# Antibody loops on a helical face of a GIY-YIG domain

The binder covers a mostly helical face of a GIY-YIG domain-containing protein from the Parcubacteria group. Lysines and arginines are plentiful here, interspersed with aromatic side chains and alanines. Every structure and every verdict on binding below is computed rather than measured.

Target sequence: MTKYFVYVLCNFERFYVGFTTNINRRLKEHGKAKLSHRNKNFSPVLIEIFFNKTDAKRRENYLKSFKGRATLKAMLRETLKEKEPS

Starting antibody Fv: VH: EVQLVESGGGLVQPGGSLRLSCAASGFTISNYFIHWVRQAPGKGLEWVAYILLYVNEIYYADSVKGRFTISADTSKNTAYLQMNSLRAEDTAVYYCARDNPPLKPGQPRETYWGQGTLVTVSS VL: DIQMTQSPSSLSASVGDRVTITCRASQSIGNQLAWYQQKPGKAPKLLIYSADILASGVPSRFSGSRSGTDFTLTISSLQPEDFATYYCQQEYKRPLTFGQGTKVEIK

Predicted starting complex, target first:
């Protein structure tokens, strides 16, 4: 059964939303890119698993929208408090 | 029953100020996107701003940024649009509208609009 | 900002006609496109969201479709109550831009 992953990385200010069928490899790739891109400290905060590709792609598209940003902020309130600079 | 009622429109001189109200009933405004959308006479729709208090999200169109401020008072269940430094091109019917809450994205989309309030900016 | 180019700006049609209105986004917006109907002196009414999902209470003669950045609203058999102005709006990126509108008039 093929698993389809919609994943979210964030730092203090921004979300990154991605789609993959191999979550472990993809997270390793983001770890390496973070070091070489001098990007902010993005880390994984949400992984959703789907068993239908169309459902996963629909979710990815939604989470990339302005409403999806608000959904993520509402779902991850405690996680985002932890990432706030002191 | 969900209702939105705009008020506070009227005639104002260029450079003046006006505060619009969007009184909500049948739901708690802090849990929903509240938008302001305007329509100049005989023209199309223009999105102005939104607020979502639950996650402290506020955003403005470039045409009003710095002059307009959206806010809400949960004790009165009312959203506001403070309009400063008004210009002739701000003349429009102003609508407020509710969209679905962020935590229930899988429910059918239900939008509710007020009937609008007219703002006229003229000498 | 994402520009929404709507065509035609107006059209004349008879009851029973099939009507097609198009909207093109200046950049990719996925499926984050809504269609609104507005009658004179009234607030807009949501018809279609997410490009092709019918809003609650909207008759099935209305439908939406997407091909890349081109979006289409179709009324399969125009009814007397469908004479109105129609707007598309992208809801992907702030600011949430509308098309300029399409007025559907009785022939």
């Amino acid at each position: 059964m093929t698993k389809y992953f919609v994943y979210v990385l964030c730092n203090f200010e921004r979300f990154y939303v991605g789609f993959t069928t191999n979550i472990n490899r993809r997270l390793k790739e983001h770890g390496k890119a973070k070091l070489s891109h001098r990007n902010k400290n993005f880390s994984p905060v949400l992984i959703e698993i789907f068993f239908n590709k169309t459902d996963a792609k629909r979710r990815e598209n939604y989470l990339k929208s302005f409403k999806g940003r608000a959904t993520l902020k509402a779902m991850l309130r405690e996680t985002l408090k932890e990432k706030e600079p002191s | 029953e969900v209702q939105l009622v705009e008020s506070g429109g009227g005639l104002v001189q260029p450079g003046g100020s006006l505060r619009l109200s969007c009184a909500a009933s049948g739901f708690t405004i802090s849990n929903y996107f509240i938008h302001w959308v305007r329509q100049a006479p005989g023209k199309g729709l223009e999105w102005v701003a939104y607020i979502l208090l639950y996650v402290n999200e506020i955003y403005y169109a470039d045409s009003v940024k710095g002059r307009f401020t959206i806010s809400a008072d949960t004790s009165k269940n009312t959203a506001y649009l403070q309009m400063n430094s008004l210009r002739a091109e701000d003349t429009a019917v102003y609508y407020c509208a509710r969209d679905n809450p962020p935590l229930k994205p899988g429910q059918p989309r239900e939008t509710y609009w007020g009937q609008g309030t007219l703002v006229t900016v003229s000498s | 900002d994402i520009q929404m180019t709507q065509s035609p700006s107006s059209l004349s049609a008879s009851v029973g006609d099939r009507v097609t209105i198009t909207c093109r986004a200046s950049q990719s917006i996925g499926n984050q496109l809504a269609w609104y109907q507005q009658k004179p002196g009234k607030a807009p009414k949501l018809l279609i969201y997410s490009a092709d999902i019918l809003a609650s209470g909207v008759p099935s003669r209305f439908s939406g479709s997407r091909s890349g950045t081109d979006f289409t609203l179709t009324i399969s058999s125009l009814q007397p109550e469908d004479f109105a102005t129609y707007y598309c709006q992208q809801e992907y990126k702030r600011p949430l831009t509308f098309g300029q509108g399409t007025k559907v008039e009785i022939k």

Numbering is sequential along each chain. Binder residues carry the prefix HC (heavy chain) or LC (light chain), and unprefixed residues belong to the target. Each candidate is built on the best design so far, called the parent.

## The surface around F66 and A70

Introduced together into the starting design, HC F33Y, HC V55Y and LC R94G produce a large loss in predicted binding. In the parent, HC F33 lies against F66, K67 and A70, HC V55 against A70, K73 and A74, and LC R94 against F66. The swaps add bulk at the heavy-chain sites and remove a light-chain side chain. No reliable pose emerges, so the cause cannot be located.

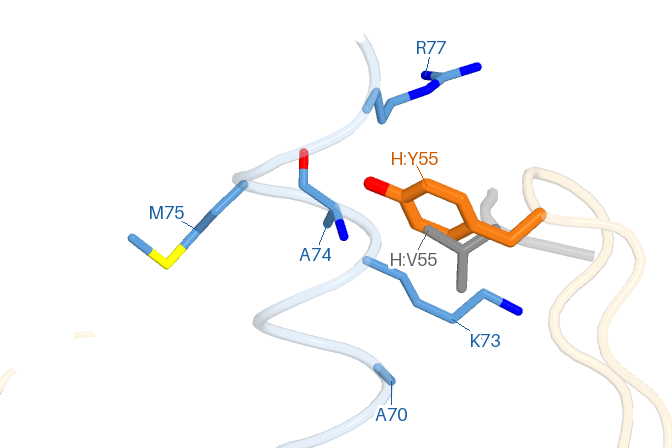
HC V55Y is laid onto the parent's pose near A70, K73 and A74, with the old side chain gray, the new one orange and target residues blue. Only one of the repeated predictions is pictured each time, with dashes for its possible hydrogen bonds; only those that persist from model to model count as bonds in the text.

Relative to the parent, HC P102Y with LC E91L greatly weakens the modelled association. HC P102 normally rests on A70 and T71, its backbone hydrogen-bonding to T71, while LC E91 grazes S65, F66 and K67. The candidate's placement is uncertain. Reshaping CDR-H3 or removing an acid near K67 could each be costly.

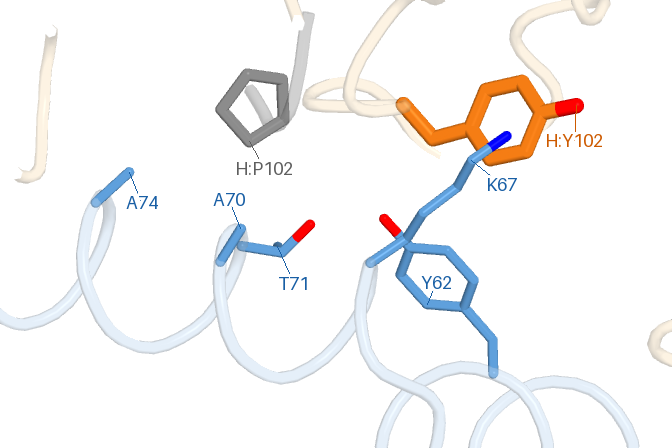
HC P102Y is overlaid on the parent's pose beside Y62, A70 and T71.

The form carrying LC G30Y and LC E91D is predicted to perform on a par with the parent. The tyrosine packs against N61, but LC N31 and LC Q32 lose their hydrogen bonds to that residue, perhaps cancelling the benefit. The shorter acid remains at the margin of S65, F66 and K67. Neither swap is kept.

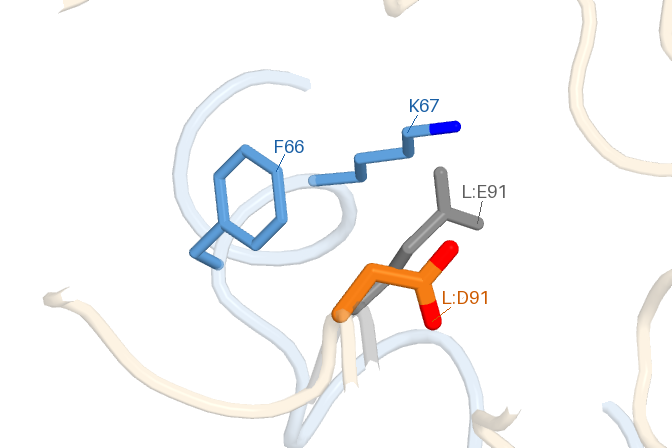
LC E91D is shown beside F66 and K67.

With HC F33L alone, modelled binding drops. Leucine still reaches K67 but gives up F66 and A70, and CDR-H3 loses packing on A70 and A74 while picking up Y62. The broad aromatic ring apparently spans this patch in a way leucine cannot.

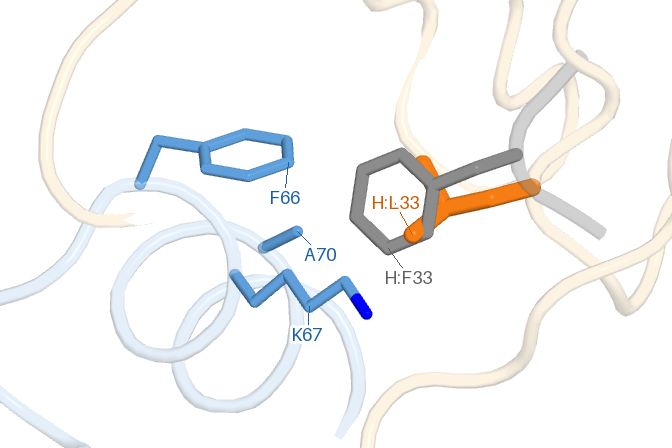
HC F33L is shown with F66, K67 and A70.

The variant combining HC F33Y, HC V55M and LC E91S is expected to bind far less tightly than the parent. It adds a hydroxyl near F66, lengthens the side chain facing K73 and A74, and removes the acid near K67. No dependable pose results. HC F33Y recurs from the first candidate, which makes it suspect without proving it responsible.

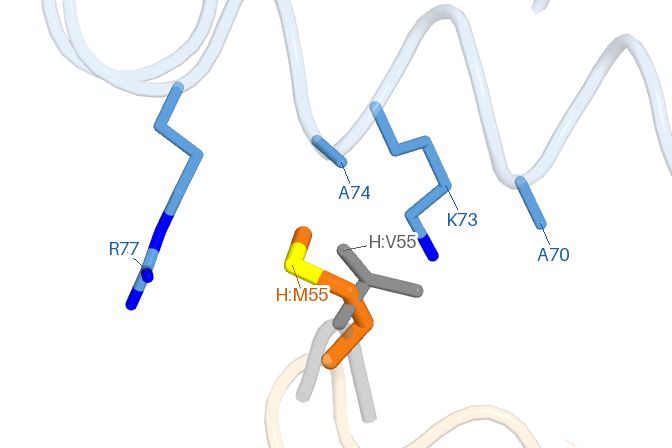
HC V55M is placed on the parent's pose near A70, K73 and A74.

HC Y50S plus HC P102R scores far worse in the prediction, also without a settled pose. Serine removes a ring that packs on F66, and arginine replaces the proline on A70 and T71, bringing positive charge to an already basic face. Either could explain the loss.

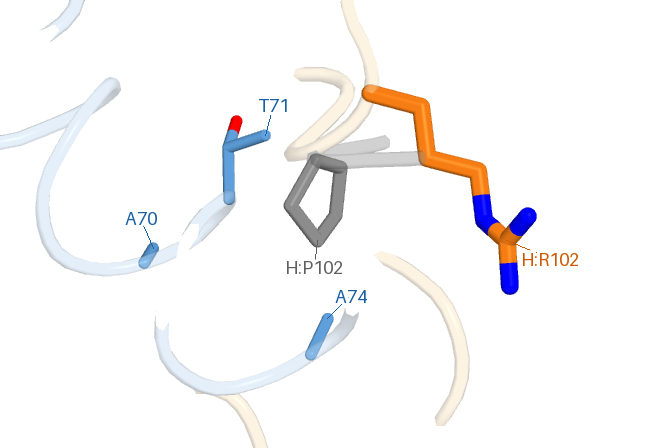
HC P102R is superimposed on the parent's pose by A70, T71 and A74.

## The loops flanking K67

Introducing HC Y54S, HC R109Y and LC Y92L produces a gain in predicted binding. HC R109 sits close to the like-charged K67, whereas its replacement is neutral and lightly brushes Y62 and K67. The serine gives up packing on A74. The leucine lets go of K64 but keeps S65 and the backbone hydrogen bond to F66. CDR-H3 also trades contacts on A70, T71 and A74 for F50 and R59. Relief of repulsion is a plausible reason for the gain, though no swap is isolated. All three enter the parent.

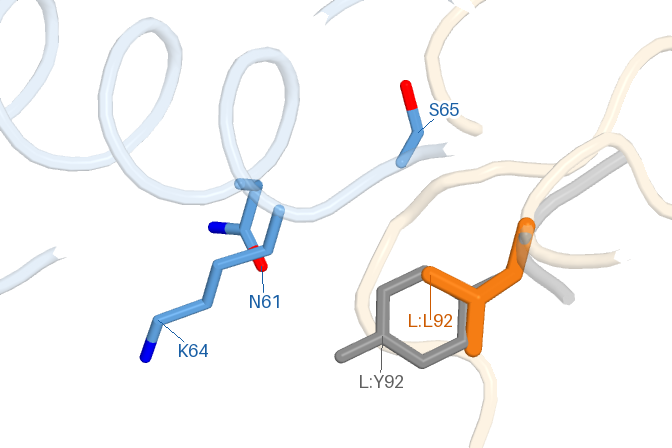
LC Y92L is shown with N61, K64 and S65.

Relative to this parent, LC E91R sharply weakens the computed association. LC E91 now forms a salt bridge with K67, and reversing its charge leaves no trustworthy pose. A long cation probably both repels the lysine and crowds the site.

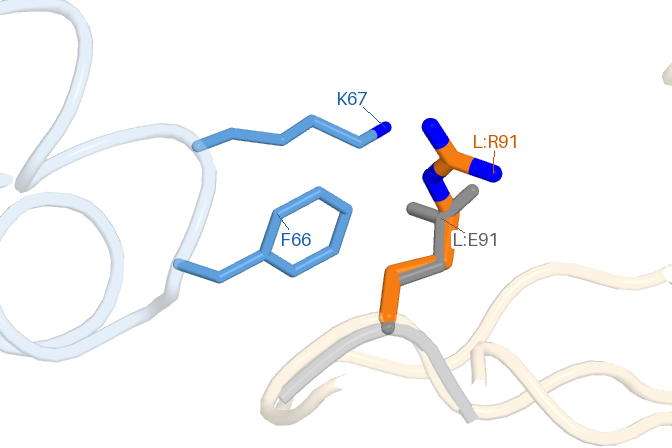
LC E91R is laid onto the parent's pose next to F66 and K67.

The HC P101H and HC P102V form performs about as well as the parent in the model. Both prolines make only glancing contact. The histidine packs on A70 and T71 and hydrogen-bonds to T71, while the valine packs on Y62 and bonds through its backbone to R59 and Y62. These additions do not explain the level result, although losing proline's rigidity may offset them. The pair is not retained.

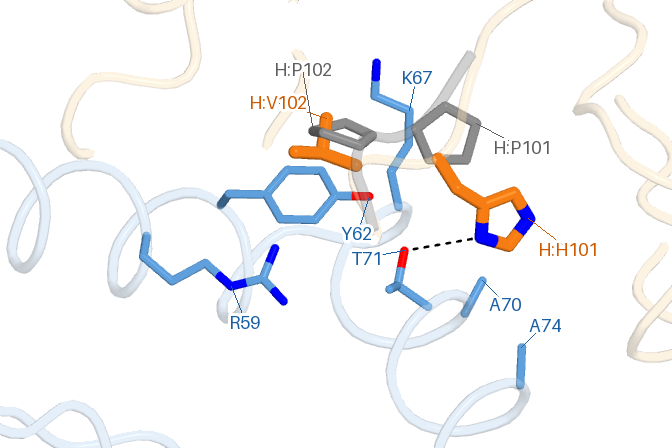
HC P101H and HC P102V are shown among R59, Y62, A70 and T71.

With LC L96M, predicted binding holds steady. Methionine packs against F66 as leucine does, suggesting that either aliphatic side chain fits. The parent keeps leucine.

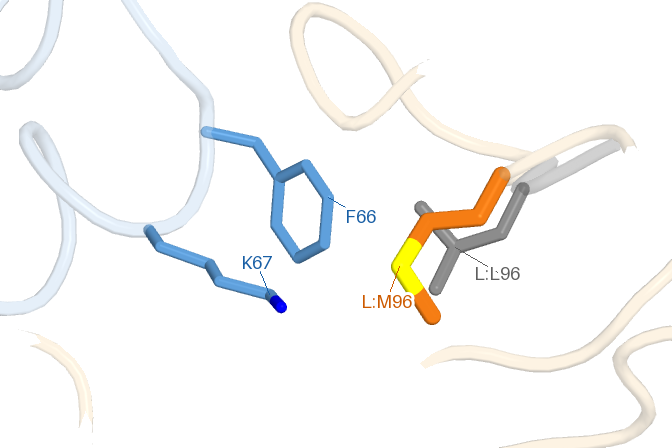
LC L96M is shown beside F66 and K67.

The variant with LC E91S, LC L92I and LC L96F is predicted to bind much less tightly, and its pose is unresolved. It removes the acid paired with K67, moves a side-chain branch closer to the backbone that bonds with F66, and puts a larger ring against F66. Their effects cannot be separated.

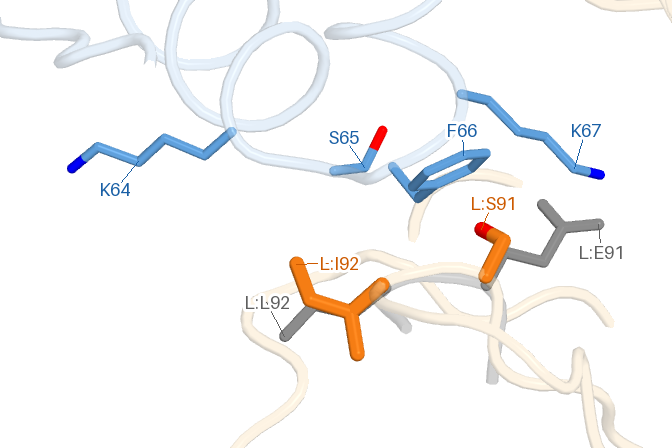
LC L92I and LC E91S are shown with K64, S65, F66 and K67.

HC P102V with LC L92I and LC L96F also comes out far worse in the calculation. The valine again engages R59 and Y62, and the isoleucine preserves the leucine's contacts. The phenylalanine, however, packs on K67 instead of F66, and HC F33 loses F66 too. This points tentatively to LC L96F disturbing the site, even with LC E91 intact.

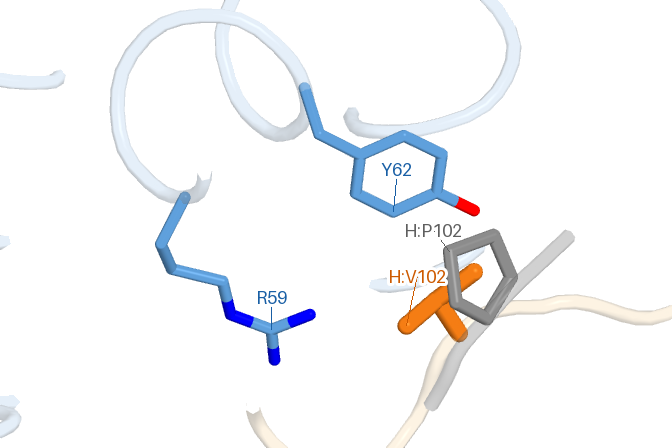
HC P102V is shown next to R59 and Y62.

Introduced alone, LC Q32E produces a loss in predicted binding. Glutamate still lies against S65, but LC N31 loses its packing on N61 and LC D52 its salt bridge with R58. An added acid can therefore be unhelpful even on a basic target, perhaps here by displacing neighbouring loops.

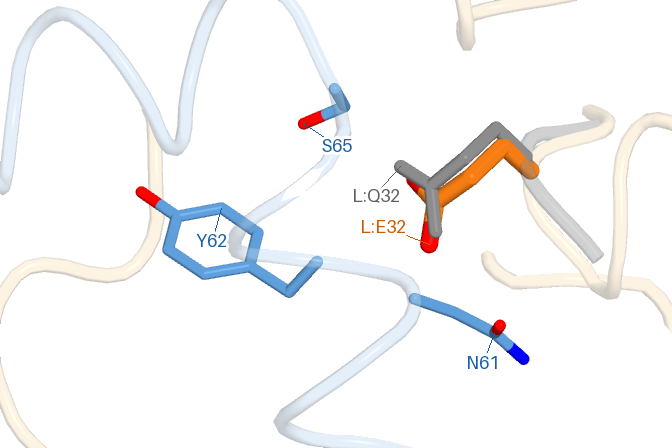
LC Q32E is shown with N61, Y62 and S65.

## The centre of the helical face and its rim

Relative to the parent, HC P101L strengthens the modelled association. Where proline only skims Y62 and K67, leucine packs on A70 and T71. The HC N100 backbone gains a hydrogen bond to K67, HC H35 packs on F66 and HC E57 on K73, although some contacts with R59, S65 and F66 are lost elsewhere. Histidine reaches the same patch without a net gain when paired with HC P102V, so a nonpolar side chain, the retained HC P102, or both may matter. The swap is carried forward.

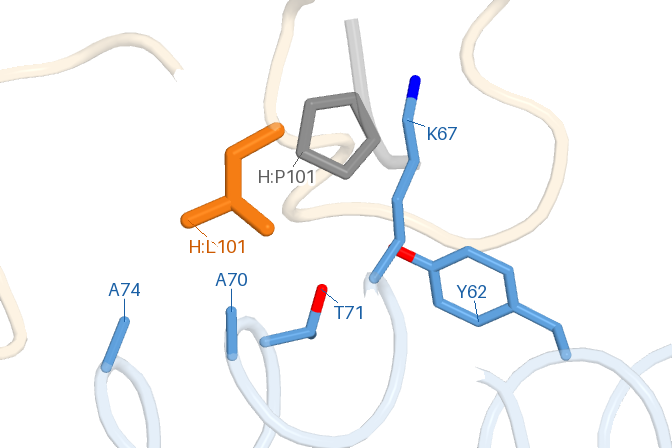
HC P101L is shown with Y62, K67, A70 and T71.

The form with HC Y59I and LC E91D is predicted to perform far worse than the new parent. Isoleucine loses the tyrosine's light touch on R69, and aspartate exchanges packing on F66 for a salt bridge with K67. The newly acquired contacts of HC H35, HC E57 and HC N100 disappear, despite fresh hydrogen bonds elsewhere. LC E91D appears earlier in a neutral pair, so either HC Y59I or the changed context may be responsible.

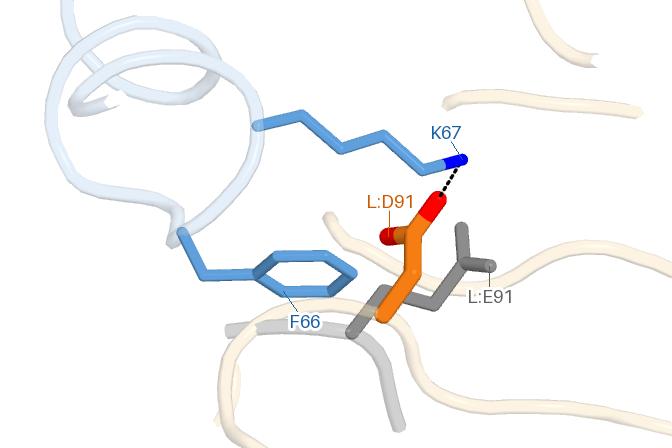
LC E91D is shown near F66 and K67.

With LC G30L and LC R94I, modelled binding rises. Leucine packs on N61 and K64, where glycine offers almost nothing. Isoleucine replaces a positive charge near R69 with nonpolar packing on F66. LC L92 shifts from K64 to S65, and LC Q32 loses packing on N61. Better coverage and reduced repulsion may both contribute, and both swaps join the parent.

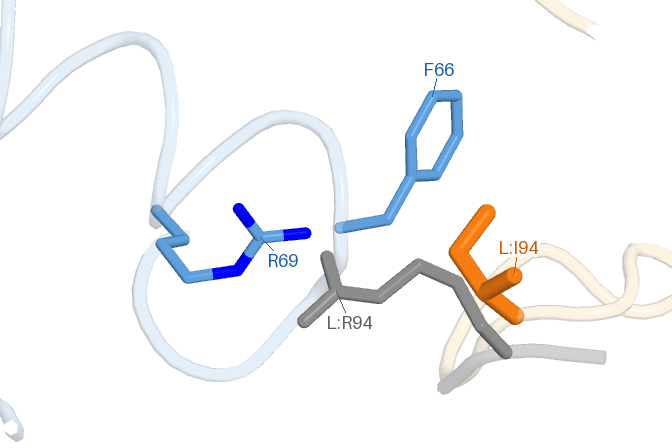
LC R94I is shown beside F66 and R69.

The HC N100R variant is expected to bind less tightly than this parent. The backbone hydrogen bond to K67 disappears, and arginine finds no lasting partner. LC E91 moves from F66 to a salt bridge with K67, and HC E57 loses its packing on K73. Added bulk or positive charge probably unsettles the loop.

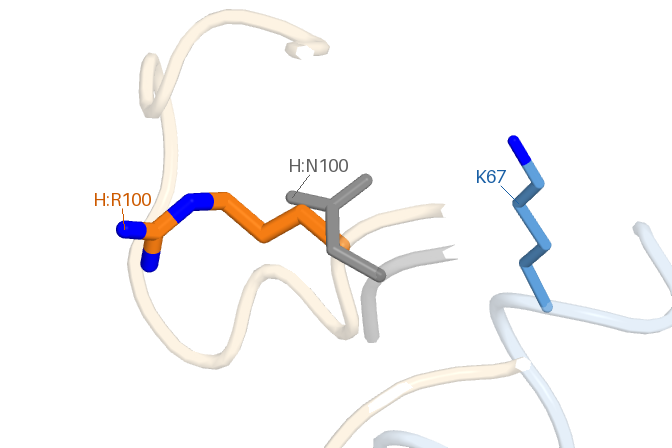
HC N100R is shown with K67.

HC L52P with LC Q32A is computed to be far worse. Proline loses leucine's slight contact with A70, and alanine scarcely reaches S65. HC F33 comes away from F66 and K67, and HC H35 from F66, while HC Y50 and HC Y59 take up contacts there. That rearrangement suggests a distorted binding site, possibly from the proline, but neither swap is tested alone.

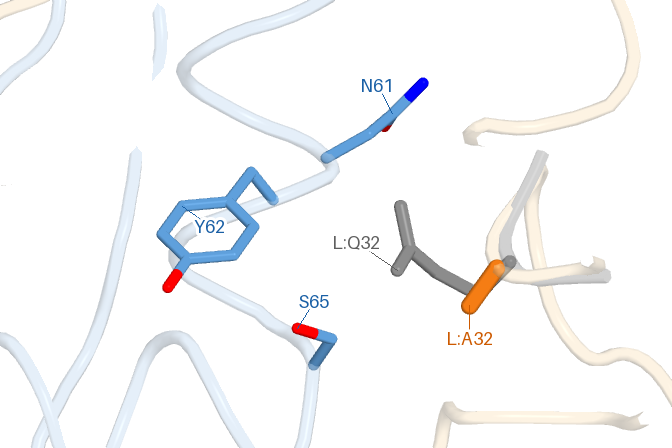
LC Q32A is shown with N61, Y62 and S65.

## The assembled interface

The best design carries HC Y54S, HC P101L, HC R109Y, LC G30L, LC Y92L and LC R94I. It is predicted to bind far better than the start, with a confidently modelled interface.

Final sequences: VH: EVQLVESGGGLVQPGGSLRLSCAASGFTISNYFIHWVRQAPGKGLEWVAYILLSVNEIYYADSVKGRFTISADTSKNTAYLQMNSLRAEDTAVYYCARDNLPLKPGQPYETYWGQGTLVTVSS VL: DIQMTQSPSSLSASVGDRVTITCRASQSILNQLAWYQQKPGKAPKLLIYSADILASGVPSRFSGSRSGTDFTLTISSLQPEDFATYYCQQELKIPLTFGQGTKVEIK

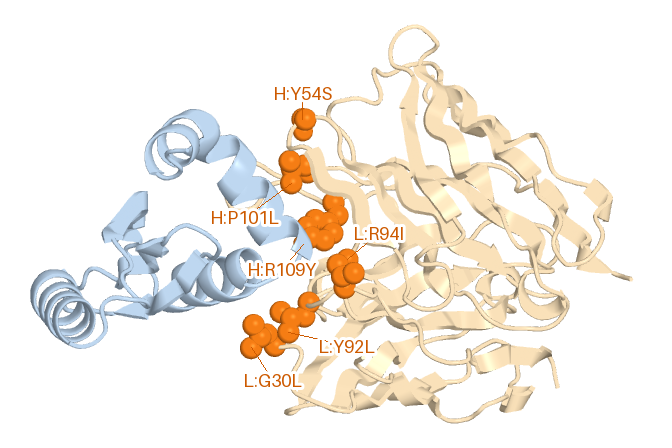
The whole final complex shows the target in pale blue and the binder in pale orange, with side chains that differ from the start as orange spheres.

The predictions favor a close-fitting pocket around F66, with aromatic rings at HC F33, HC H35 and HC Y50 and aliphatic side chains at LC L92, LC I94 and LC L96. Further nonpolar packing comes from HC L101 on A70 and T71, HC V55 on K73 and A74, and LC L30 on N61 and K64. Only HC P101L is an isolated gain, as the other retained swaps arrive in groups.

The favored design places acids selectively: HC D99 pairs with K67, HC E57 pairs with R69 and K73, and LC E91 lies beside F66. It keeps backbone hydrogen bonds from HC N100 to K67, HC P102 to Y62 and T71, and LC L92 to F66, while the neutral HC Y109 covers Y62 and K67.

The predictions disfavor arginine in place of LC E91 or HC N100, leucine in place of HC F33, and an acid in place of LC Q32. Less certainly, they warn against large side chains at HC V55 or HC P102, a ring at LC L96, and changes at HC L52 or HC Y59. Above all, they favor additions that leave the F66 pocket intact and keep positive charge away from K67 and R69.